# Reading an antibody interface on a bacterial DUF559 protein

The target, a bacterial DUF559 domain-containing protein: MIEGELAYPDLSWPELRVGLEYNGEIHLLDRRTYGTEMNRIRTFQDHGWDLNILVLDDLEDPALRWKWIQWLAEKLNRRSQRAG

The starting antibody Fv: VH: EVQLVESGAEVKKPGASVKVSCKASGYTGTISLIHWVRQAPGQRLEWMGWILENYRLIKYSQKFQDRVTITRDTSASTAYMELSSLRSEDTAIYYCAREVGTEDYDDNGPTYIDFYYWGQGTLVTVSS VL: QSALTQPASVSGSPGQSITISCTGTSSNGRRIADLSWFQQHPGKAPKLMLYDVSNRPSGVSSRFSGSKSGNTASLTISGLQAEDEADYYCSSHSGLFEMVFGGGTKLTVL

Backbone model:
Amino acid sequence: MIEGELAYPDLSWPELRVGLEYNGEIHLLDRRTYGTEMNRIRTFQDHGWDLNILVLDDLEDPALRWKWIQWLAEKLNRRSQRAG
Amino acid sequence: EVQLVESGAEVKKPGASVKVSCKASGYTGTISLIHWVRQAPGQRLEWMGWILENYRLIKYSQKFQDRVTITRDTSASTAYMELSSLRSEDTAIYYCAREVGTEDYDDNGPTYIDFYYWGQGTLVTVSS
Amino acid sequence: QSALTQPASVSGSPGQSITISCTGTSSNGRRIADLSWFQQHPGKAPKLMLYDVSNRPSGVSSRFSGSKSGNTASLTISGLQAEDEADYYCSSHSGLFEMVFGGGTKLTVL
Repeated sequence: MIEGELAYPDLSWPELRVGLEYNGEIHLLDRRTYGTEMNRIRTFQDHGWDLNILVLDDLEDPALRWKWIQWLAEKLNRRSQRAG
Repeated sequence: EVQLVESGAEVKKPGASVKVSCKASGYTGTISLIHWVRQAPGQRLEWMGWILENYRLIKYSQKFQDRVTITRDTSASTAYMELSSLRSEDTAIYYCAREVGTEDYDDNGPTYIDFYYWGQGTLVTVSS
Repeated sequence: QSALTQPASVSGSPGQSITISCTGTSSNGRRIADLSWFQQHPGKAPKLMLYDVSNRPSGVSSRFSGSKSGNTASLTISGLQAEDEADYYCSSHSGLFEMVFGGGTKLTVL
């Protein structure tokens, strides 16, 4: 169960527990902020989410962008079918 | 071939709602997005939102999120955009645009091709 | 906040080459690497001319070419013809999947 205090991923479907989060500057986070973000991500994953983090290159390369769109579609389709 | 056909022109009064349909045909074998884009007279194109075709997955632009609703009817291959609380400034042509990514291979390995197919546009006029 | 800046108008004579620029702001990491160009004749829907900066879809004349340098993408039309007179929009993706359009450039063929 996701705690009500945790912010959902930037692009998310909580009822289906699927999400994508853009963090193009993750390598610039200070140690404390990085640790907090990793714990947040781990909490979602521990509660059954399919969650991935996009970086800048994923948006610059059309093949990577469409790969993530296809990943999202697959996960949401599978989750939607299981919810029924 | 891929085609998008939109519903006919609409005339509305301020405060009303309008719902524009976009029927997409032609299968590509890949996942696609349906975008909604509007263009007021003499003005630039303005993105309103997208829906992942054949799924109930939607995102709206921040500007329109309080007034726009995008839905779909998978059995009819049709997406809908409804704009509520209409104002005269909402007078525009409303387009749907299907964005299709497809994989291609050549001597350098896989590449993706990114295409956009546009509906003919739906004129919505908001007048007192 | 994302913005794509285009000149309001450009003009050229038949047979000449012209270039339309599209400059992105770098705030929030916006890029022009996955940038498309659309042609729009009056009263018509936009038509894709180039995607990913320089790639032409099937059926688009080789007179249309694209390039980028830094945060500026360019659409070049060589051998200008009367039917090229139209509005031209650049577009990129913002964040995950949103489209952002430039303000458009009116091309006049004199």

The site is largely helical, running from Leu56 to Ser80, with Leu11, Trp13 and Tyr22 contributed by strands. Antibody residues are marked VH or VL and unmarked residues are the target's. Numbering is sequential along each chain.

Every structure here is predicted, and every outcome is calculated from those structures rather than measured. Each candidate is compared with the template, the best design so far.

## The helical face and neighboring strands

What follows from leucine in place of VH Ile31, glutamate in place of VH Leu57 and tryptophan in place of VL Phe97? VH Ile31 touches Gln70, VH Leu57 lies against Trp13 and Leu76, and VL Phe97 meets Leu11 and Ile69.

Prediction: The modelled interaction gets weaker, and no reliable pose emerges. A charge beside hydrophobic Trp13 and Leu76 is a plausible cost, though any of the three substitutions could contribute.

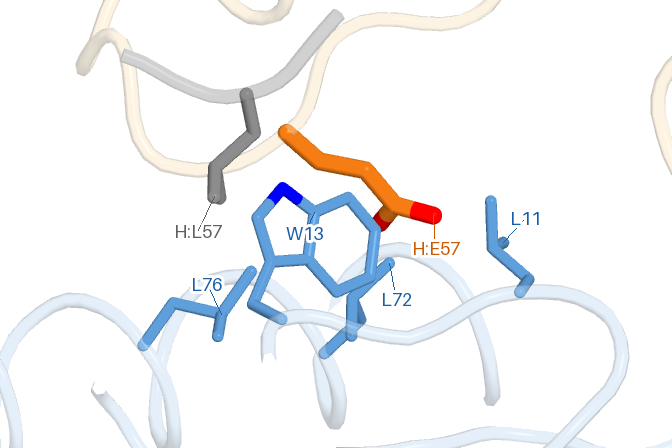
Glutamate in place of VH Leu57, overlaid on the template's pose near Trp13 and Leu76, with the old side chain gray, the new one orange and target residues blue. The close-ups each come from a single predicted structure, whose polar contacts are dashed; the text counts only contacts that most of the models share.

How does a candidate fare with proline in place of VH Arg56, glycine in place of VH Pro110 and glutamate in place of VH Asp114? VH Arg56 grazes Trp13, VH Pro110 has no steady contact, and VH Asp114 forms a salt bridge with Arg65 and a hydrogen bond to Trp66.

Prediction: It is favored by the calculation and becomes the template. VH Glu114 keeps the hydrogen bond but lacks the salt bridge, VH Pro56 brushes Trp13 and Leu76, and VH Ile31 gains Trp66. Moving a proline out of one loop and adding one to another may improve their fit, but no substitution can be credited individually.

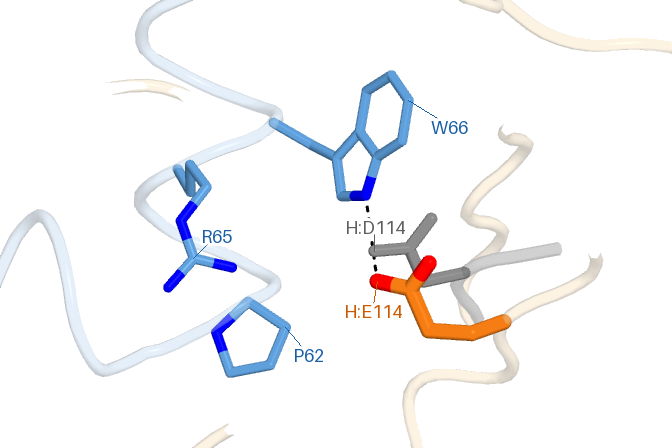
Glutamate in place of VH Asp114, with Pro62, Arg65 and Trp66.

## The Arg65 region and surrounding loops

In this template, VL Asp34 and VL His93 both rest against Arg65, adding a salt bridge and a hydrogen bond respectively. What happens with glycine in place of VL Asp34 and leucine in place of VL His93?

Prediction: The candidate is expected to bind more weakly and has no dependable pose. Neither new residue has a polar side chain, which probably leaves the arginine short of partners.

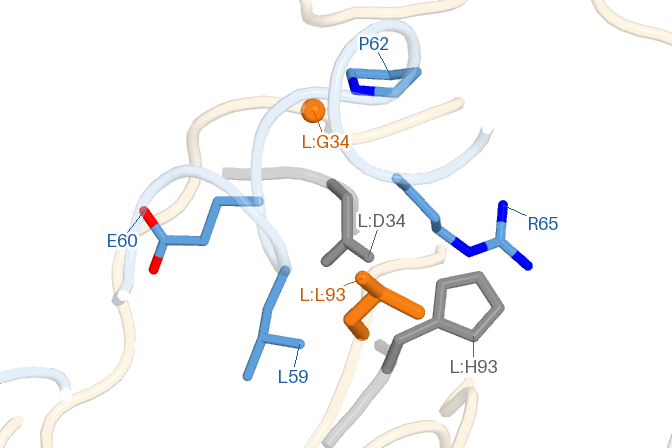
Glycine in place of VL Asp34 and leucine in place of VL His93, near Glu60, Pro62 and Arg65.

What if glycine in place of VL Asp34, the Arg65 partner, comes with isoleucine in place of VL Ala33, which touches Glu60?

Prediction: The calculation disfavors the pair. The pose shifts, VL Ile33 reaches Leu59 as well as Glu60, and VL Gly34 makes no steady contact. VH Glu99 picks up a salt bridge to Arg65, but VL Leu96 and VL Phe97 lose that residue. The missing aspartate may have helped position the light chain.

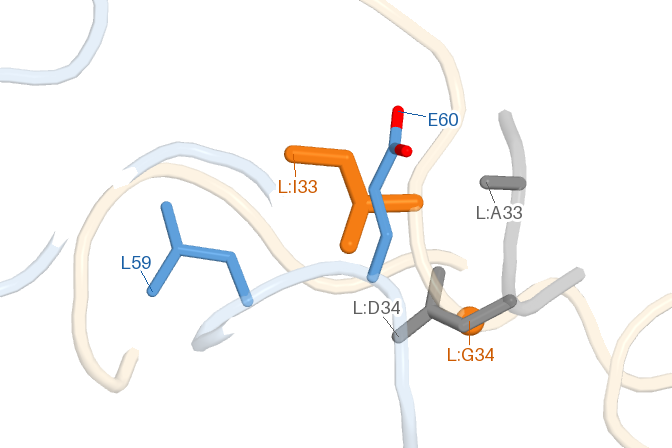
Isoleucine in place of VL Ala33 and glycine in place of VL Asp34, near Leu59 and Glu60, with the template overlaid on the new pose.

What is the effect of phenylalanine in place of VH Gly29, aspartate in place of VH Glu99 and threonine in place of VL Gly29? VH Glu99 lies against Trp66, while neither glycine has a steady contact.

Prediction: The modelled interaction gets much weaker, with no trustworthy pose. The shorter acid may fall short of Trp66, or the loops may need glycine's backbone freedom.

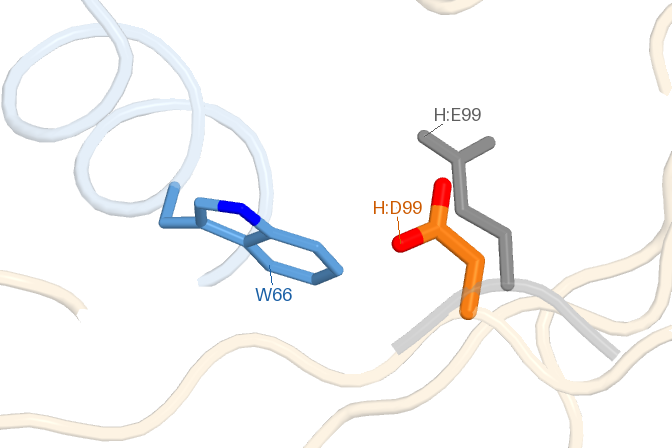
Aspartate in place of VH Glu99, beside Trp66.

How about serine in place of VH Tyr55, aspartate in place of VH Glu99 and leucine in place of VL His93? The original residues contact Ala73, Trp66 and Arg65 respectively.

Prediction: This combination is strongly disfavored, and its placement is uncertain. Three contacts change at once, so the cost cannot be assigned to one.

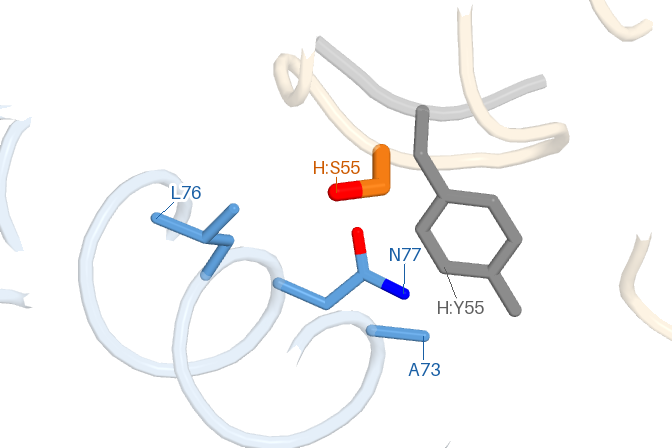
Serine in place of VH Tyr55, near Ala73, Leu76 and Asn77.

## CDR-H2 and the light-chain contacts

VH Leu57 sits against Trp13, Leu72 and Leu76. What does tryptophan in its place do?

Prediction: The candidate is predicted to bind more tightly and becomes the template. VH Trp57 keeps Trp13 and Leu76, gives up Leu72, reaches Leu16 and Ser80, and hydrogen-bonds to Asn77. The broad indole ring probably covers more of this hydrophobic patch while offering an NH to its polar edge.

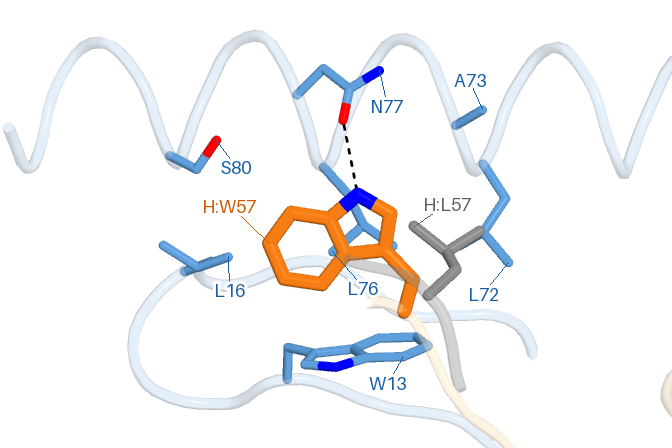
Tryptophan in place of VH Leu57, among Trp13, Leu16, Leu76, Asn77 and Ser80.

What comes of leucine in place of VL His93 alone, given that the histidine both touches and hydrogen-bonds to Arg65?

Prediction: Modelled binding becomes far weaker. VL Leu93 still touches Arg65 but cannot make the hydrogen bond, suggesting that nonpolar bulk is not enough beside this charge.

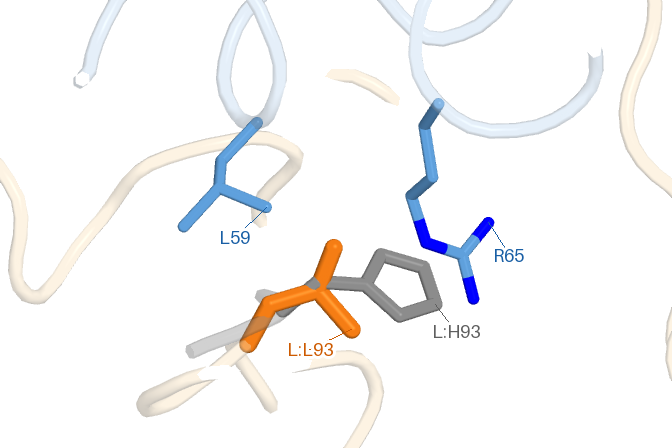
Leucine in place of VL His93, with Leu59 and Arg65.

VH Tyr55 now rests against Asn77. How does serine in its place fare alone?

Prediction: The calculation strongly disfavors it. VH Ser55 hydrogen-bonds to Asn77, but across the interface VL Asp34 loses its salt bridge to Arg65 and VL Phe97 loses contact with the same residue. The tyrosine ring may brace the whole pose in a way that a small polar group cannot.

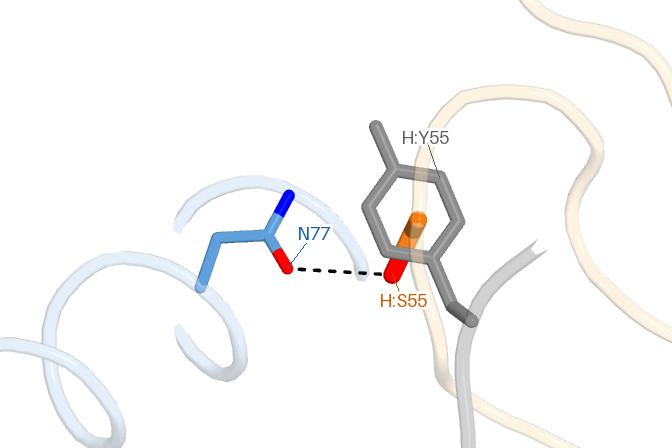
Serine in place of VH Tyr55, beside Asn77.

What results from leucine in place of VL Ile32, which has no steady contact, and isoleucine in place of VL Ala33, which touches Glu60?

Prediction: The modelled interaction gets stronger, and this candidate becomes the template. VL Ile33 adds Leu59, while VL Leu32 stays out of steady contact. VL Leu96 also gains Leu59 and VL Asp34 settles against Arg65, although VL Asp52 loses Pro62. Better hydrophobic coverage of Leu59 is a likely reason, but neither substitution is tested alone. The earlier candidate with VL Ile33 may therefore have suffered from losing VL Asp34.

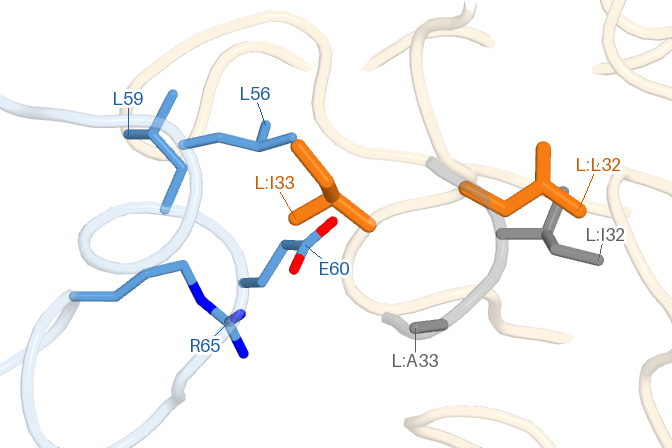
Leucine in place of VL Ile32 and isoleucine in place of VL Ala33, near Leu56, Leu59, Glu60 and Arg65, with the earlier template overlaid on the new pose.

What happens with serine in place of VH Tyr55 and leucine in place of VH Trp57? Both aromatics contact Asn77, and the tryptophan also covers Trp13, Leu16, Leu76 and Ser80.

Prediction: Much weaker binding is predicted. VH Ser55 touches Ala73, VH Leu57 falls back to Trp13, Leu72 and Leu76, and VL Leu96 and VL Glu98 lose their hydrogen bonds to Tyr22. This agrees with the single substitutions, which favor the larger ring at each position.

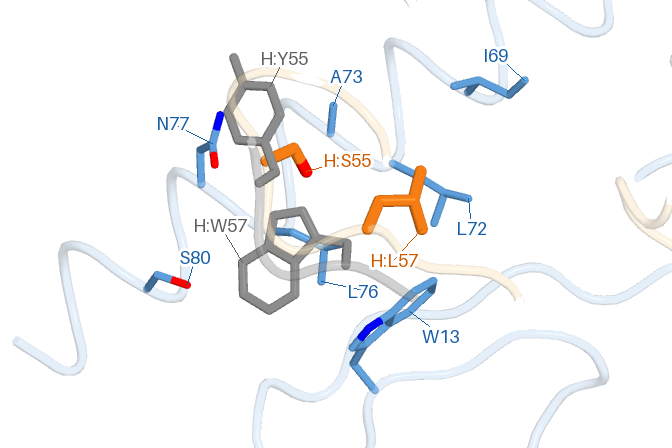
Serine in place of VH Tyr55 and leucine in place of VH Trp57, near Trp13, Ala73, Leu76 and Asn77.

Suppose leucine in place of VH Trp57 comes with phenylalanine in place of VH Tyr112 and lysine in place of VL Asn55? The tryptophan spans the patch from Trp13 to Asn77, VH Tyr112 meets Pro62, Ala63 and Trp66, and VL Asn55 has no steady contact.

Prediction: The modelled interaction gets far weaker. VH Phe112 keeps the tyrosine's contacts and VL Lys55 gains none. VH Leu57 loses Leu16, Asn77 and Ser80, while VH Tyr55 leaves Asn77 and VL Glu98 loses its bond to Tyr22. Removing the tryptophan probably contributes, though the other substitutions may too.

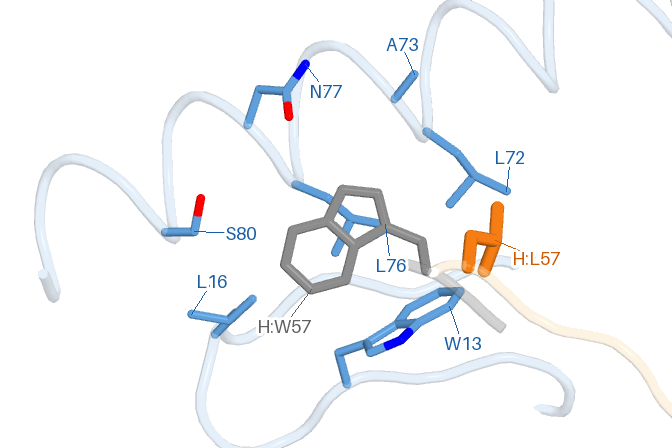
Leucine in place of VH Trp57, among Trp13, Leu16, Leu72, Leu76 and Asn77.

## The loops bordering Trp66 and Ala73

What follows from asparagine in place of VH Gly101, proline in place of VH Gly110 and leucine in place of VL Glu98? The glycines graze Trp66 and Ala63 respectively, and the glutamate hydrogen-bonds to Tyr22.

Prediction: The candidate is heavily disfavored and finds no convincing pose. Replacing two glycines may constrain CDR-H3, and leucine cannot supply the side-chain bond to Tyr22.

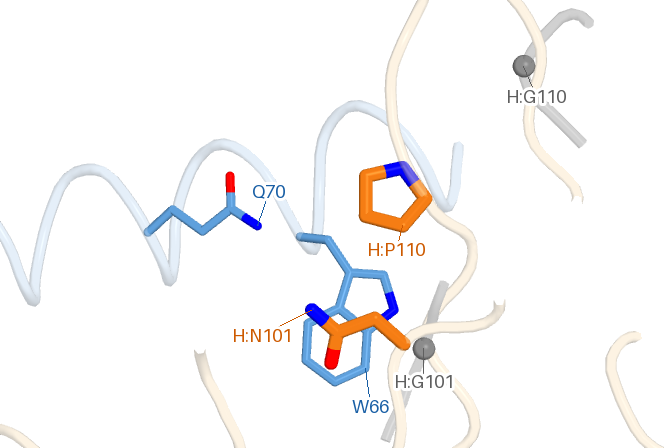
Asparagine in place of VH Gly101 and proline in place of VH Gly110, overlaid on the template's pose near Trp66 and Gln70.

VH Glu53, in CDR-H2, has no steady target contact. What does proline in its place do?

Prediction: The candidate is predicted to bind far more weakly. VH Pro53 makes no steady contact either, but the pose shifts. VH Tyr55 moves from Asn77 to Trp13 and Leu16, VH Ile31 trades Trp66 for Ala73, and VH Trp50 loses Ile69. Proline's restricted backbone probably reshapes the loop.

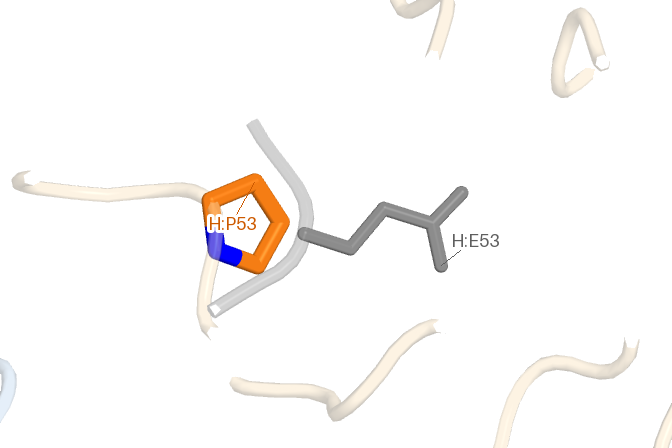
Proline in place of VH Glu53, with no target residue near enough to be drawn.

How does a candidate fare with glutamate in place of VH Ile31, leucine in place of VH Trp57 and threonine in place of VH Gly109? VH Ile31 touches Trp66, Ile69 and Gln70, VH Trp57 covers the Trp13 patch, and VH Gly109 has no steady contact.

Prediction: Modelled binding is much weaker, with no reliable pose. A charge beside Trp66 and Ile69 could compound the loss of the tryptophan, but the effects cannot be separated.

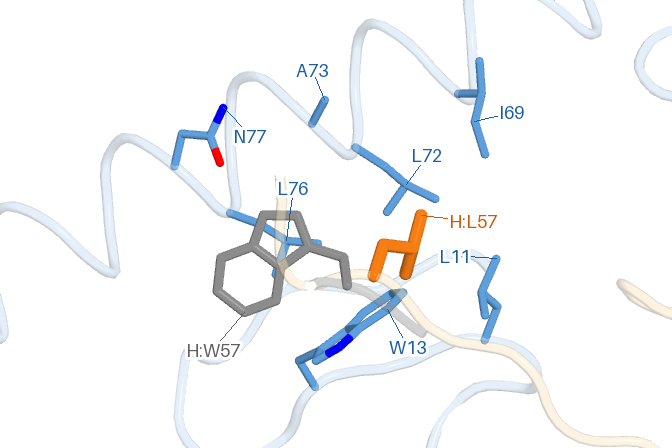
Leucine in place of VH Trp57, overlaid on the template's pose near Trp13, Leu72, Leu76 and Asn77.

## What this target wants

The best design carries VH Pro56, Trp57, Gly110 and Glu114, with VL Leu32 and Ile33. The calculation strongly favors it over the start, with moderate confidence in its interface.

Its sequence: VH: EVQLVESGAEVKKPGASVKVSCKASGYTGTISLIHWVRQAPGQRLEWMGWILENYPWIKYSQKFQDRVTITRDTSASTAYMELSSLRSEDTAIYYCAREVGTEDYDDNGGTYIEFYYWGQGTLVTVSS VL: QSALTQPASVSGSPGQSITISCTGTSSNGRRLIDLSWFQQHPGKAPKLMLYDVSNRPSGVSSRFSGSKSGNTASLTISGLQAEDEADYYCSSHSGLFEMVFGGGTKLTVL

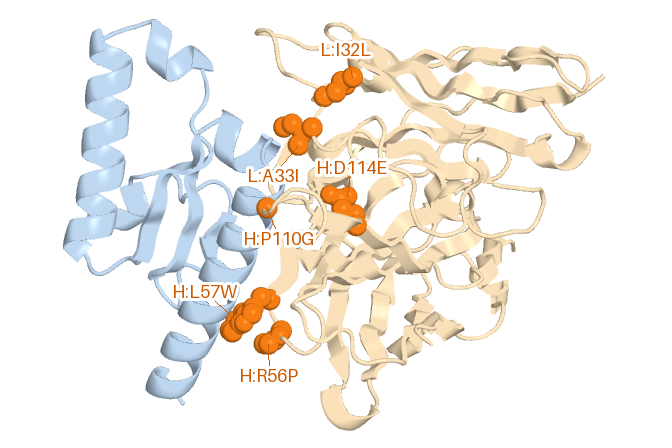
The whole final complex, with the target pale blue, the antibody pale orange and the side chains that differ from the start as orange spheres.

The predictions favor large aromatics in CDR-H2: VH Trp57 over Trp13, Leu16 and Leu76, and VH Tyr55 beside Asn77. Hydrophobic and aromatic side chains cover the center, with VH Ile31, VH Tyr112 and VL Phe97 around Trp66, and VL Leu96 and VL Ile33 on Leu59.

The charged and polar residues appear to need matching partners. VL Asp34 and VH Glu114 form salt bridges with Arg65 in the final model, VL Arg31 pairs with Glu60, and VL Glu98 hydrogen-bonds to Tyr22. Histidine is favored over leucine at VL position 93, although its Arg65 contact is not evident in the final model.

The clearest things to avoid are smaller residues at VH positions 55 and 57, leucine at VL position 93 and proline at VH position 53. Combined substitutions also argue, less firmly, against acids on the hydrophobic patches, removing VL Asp34, shortening VH Glu99 and replacing loop glycines.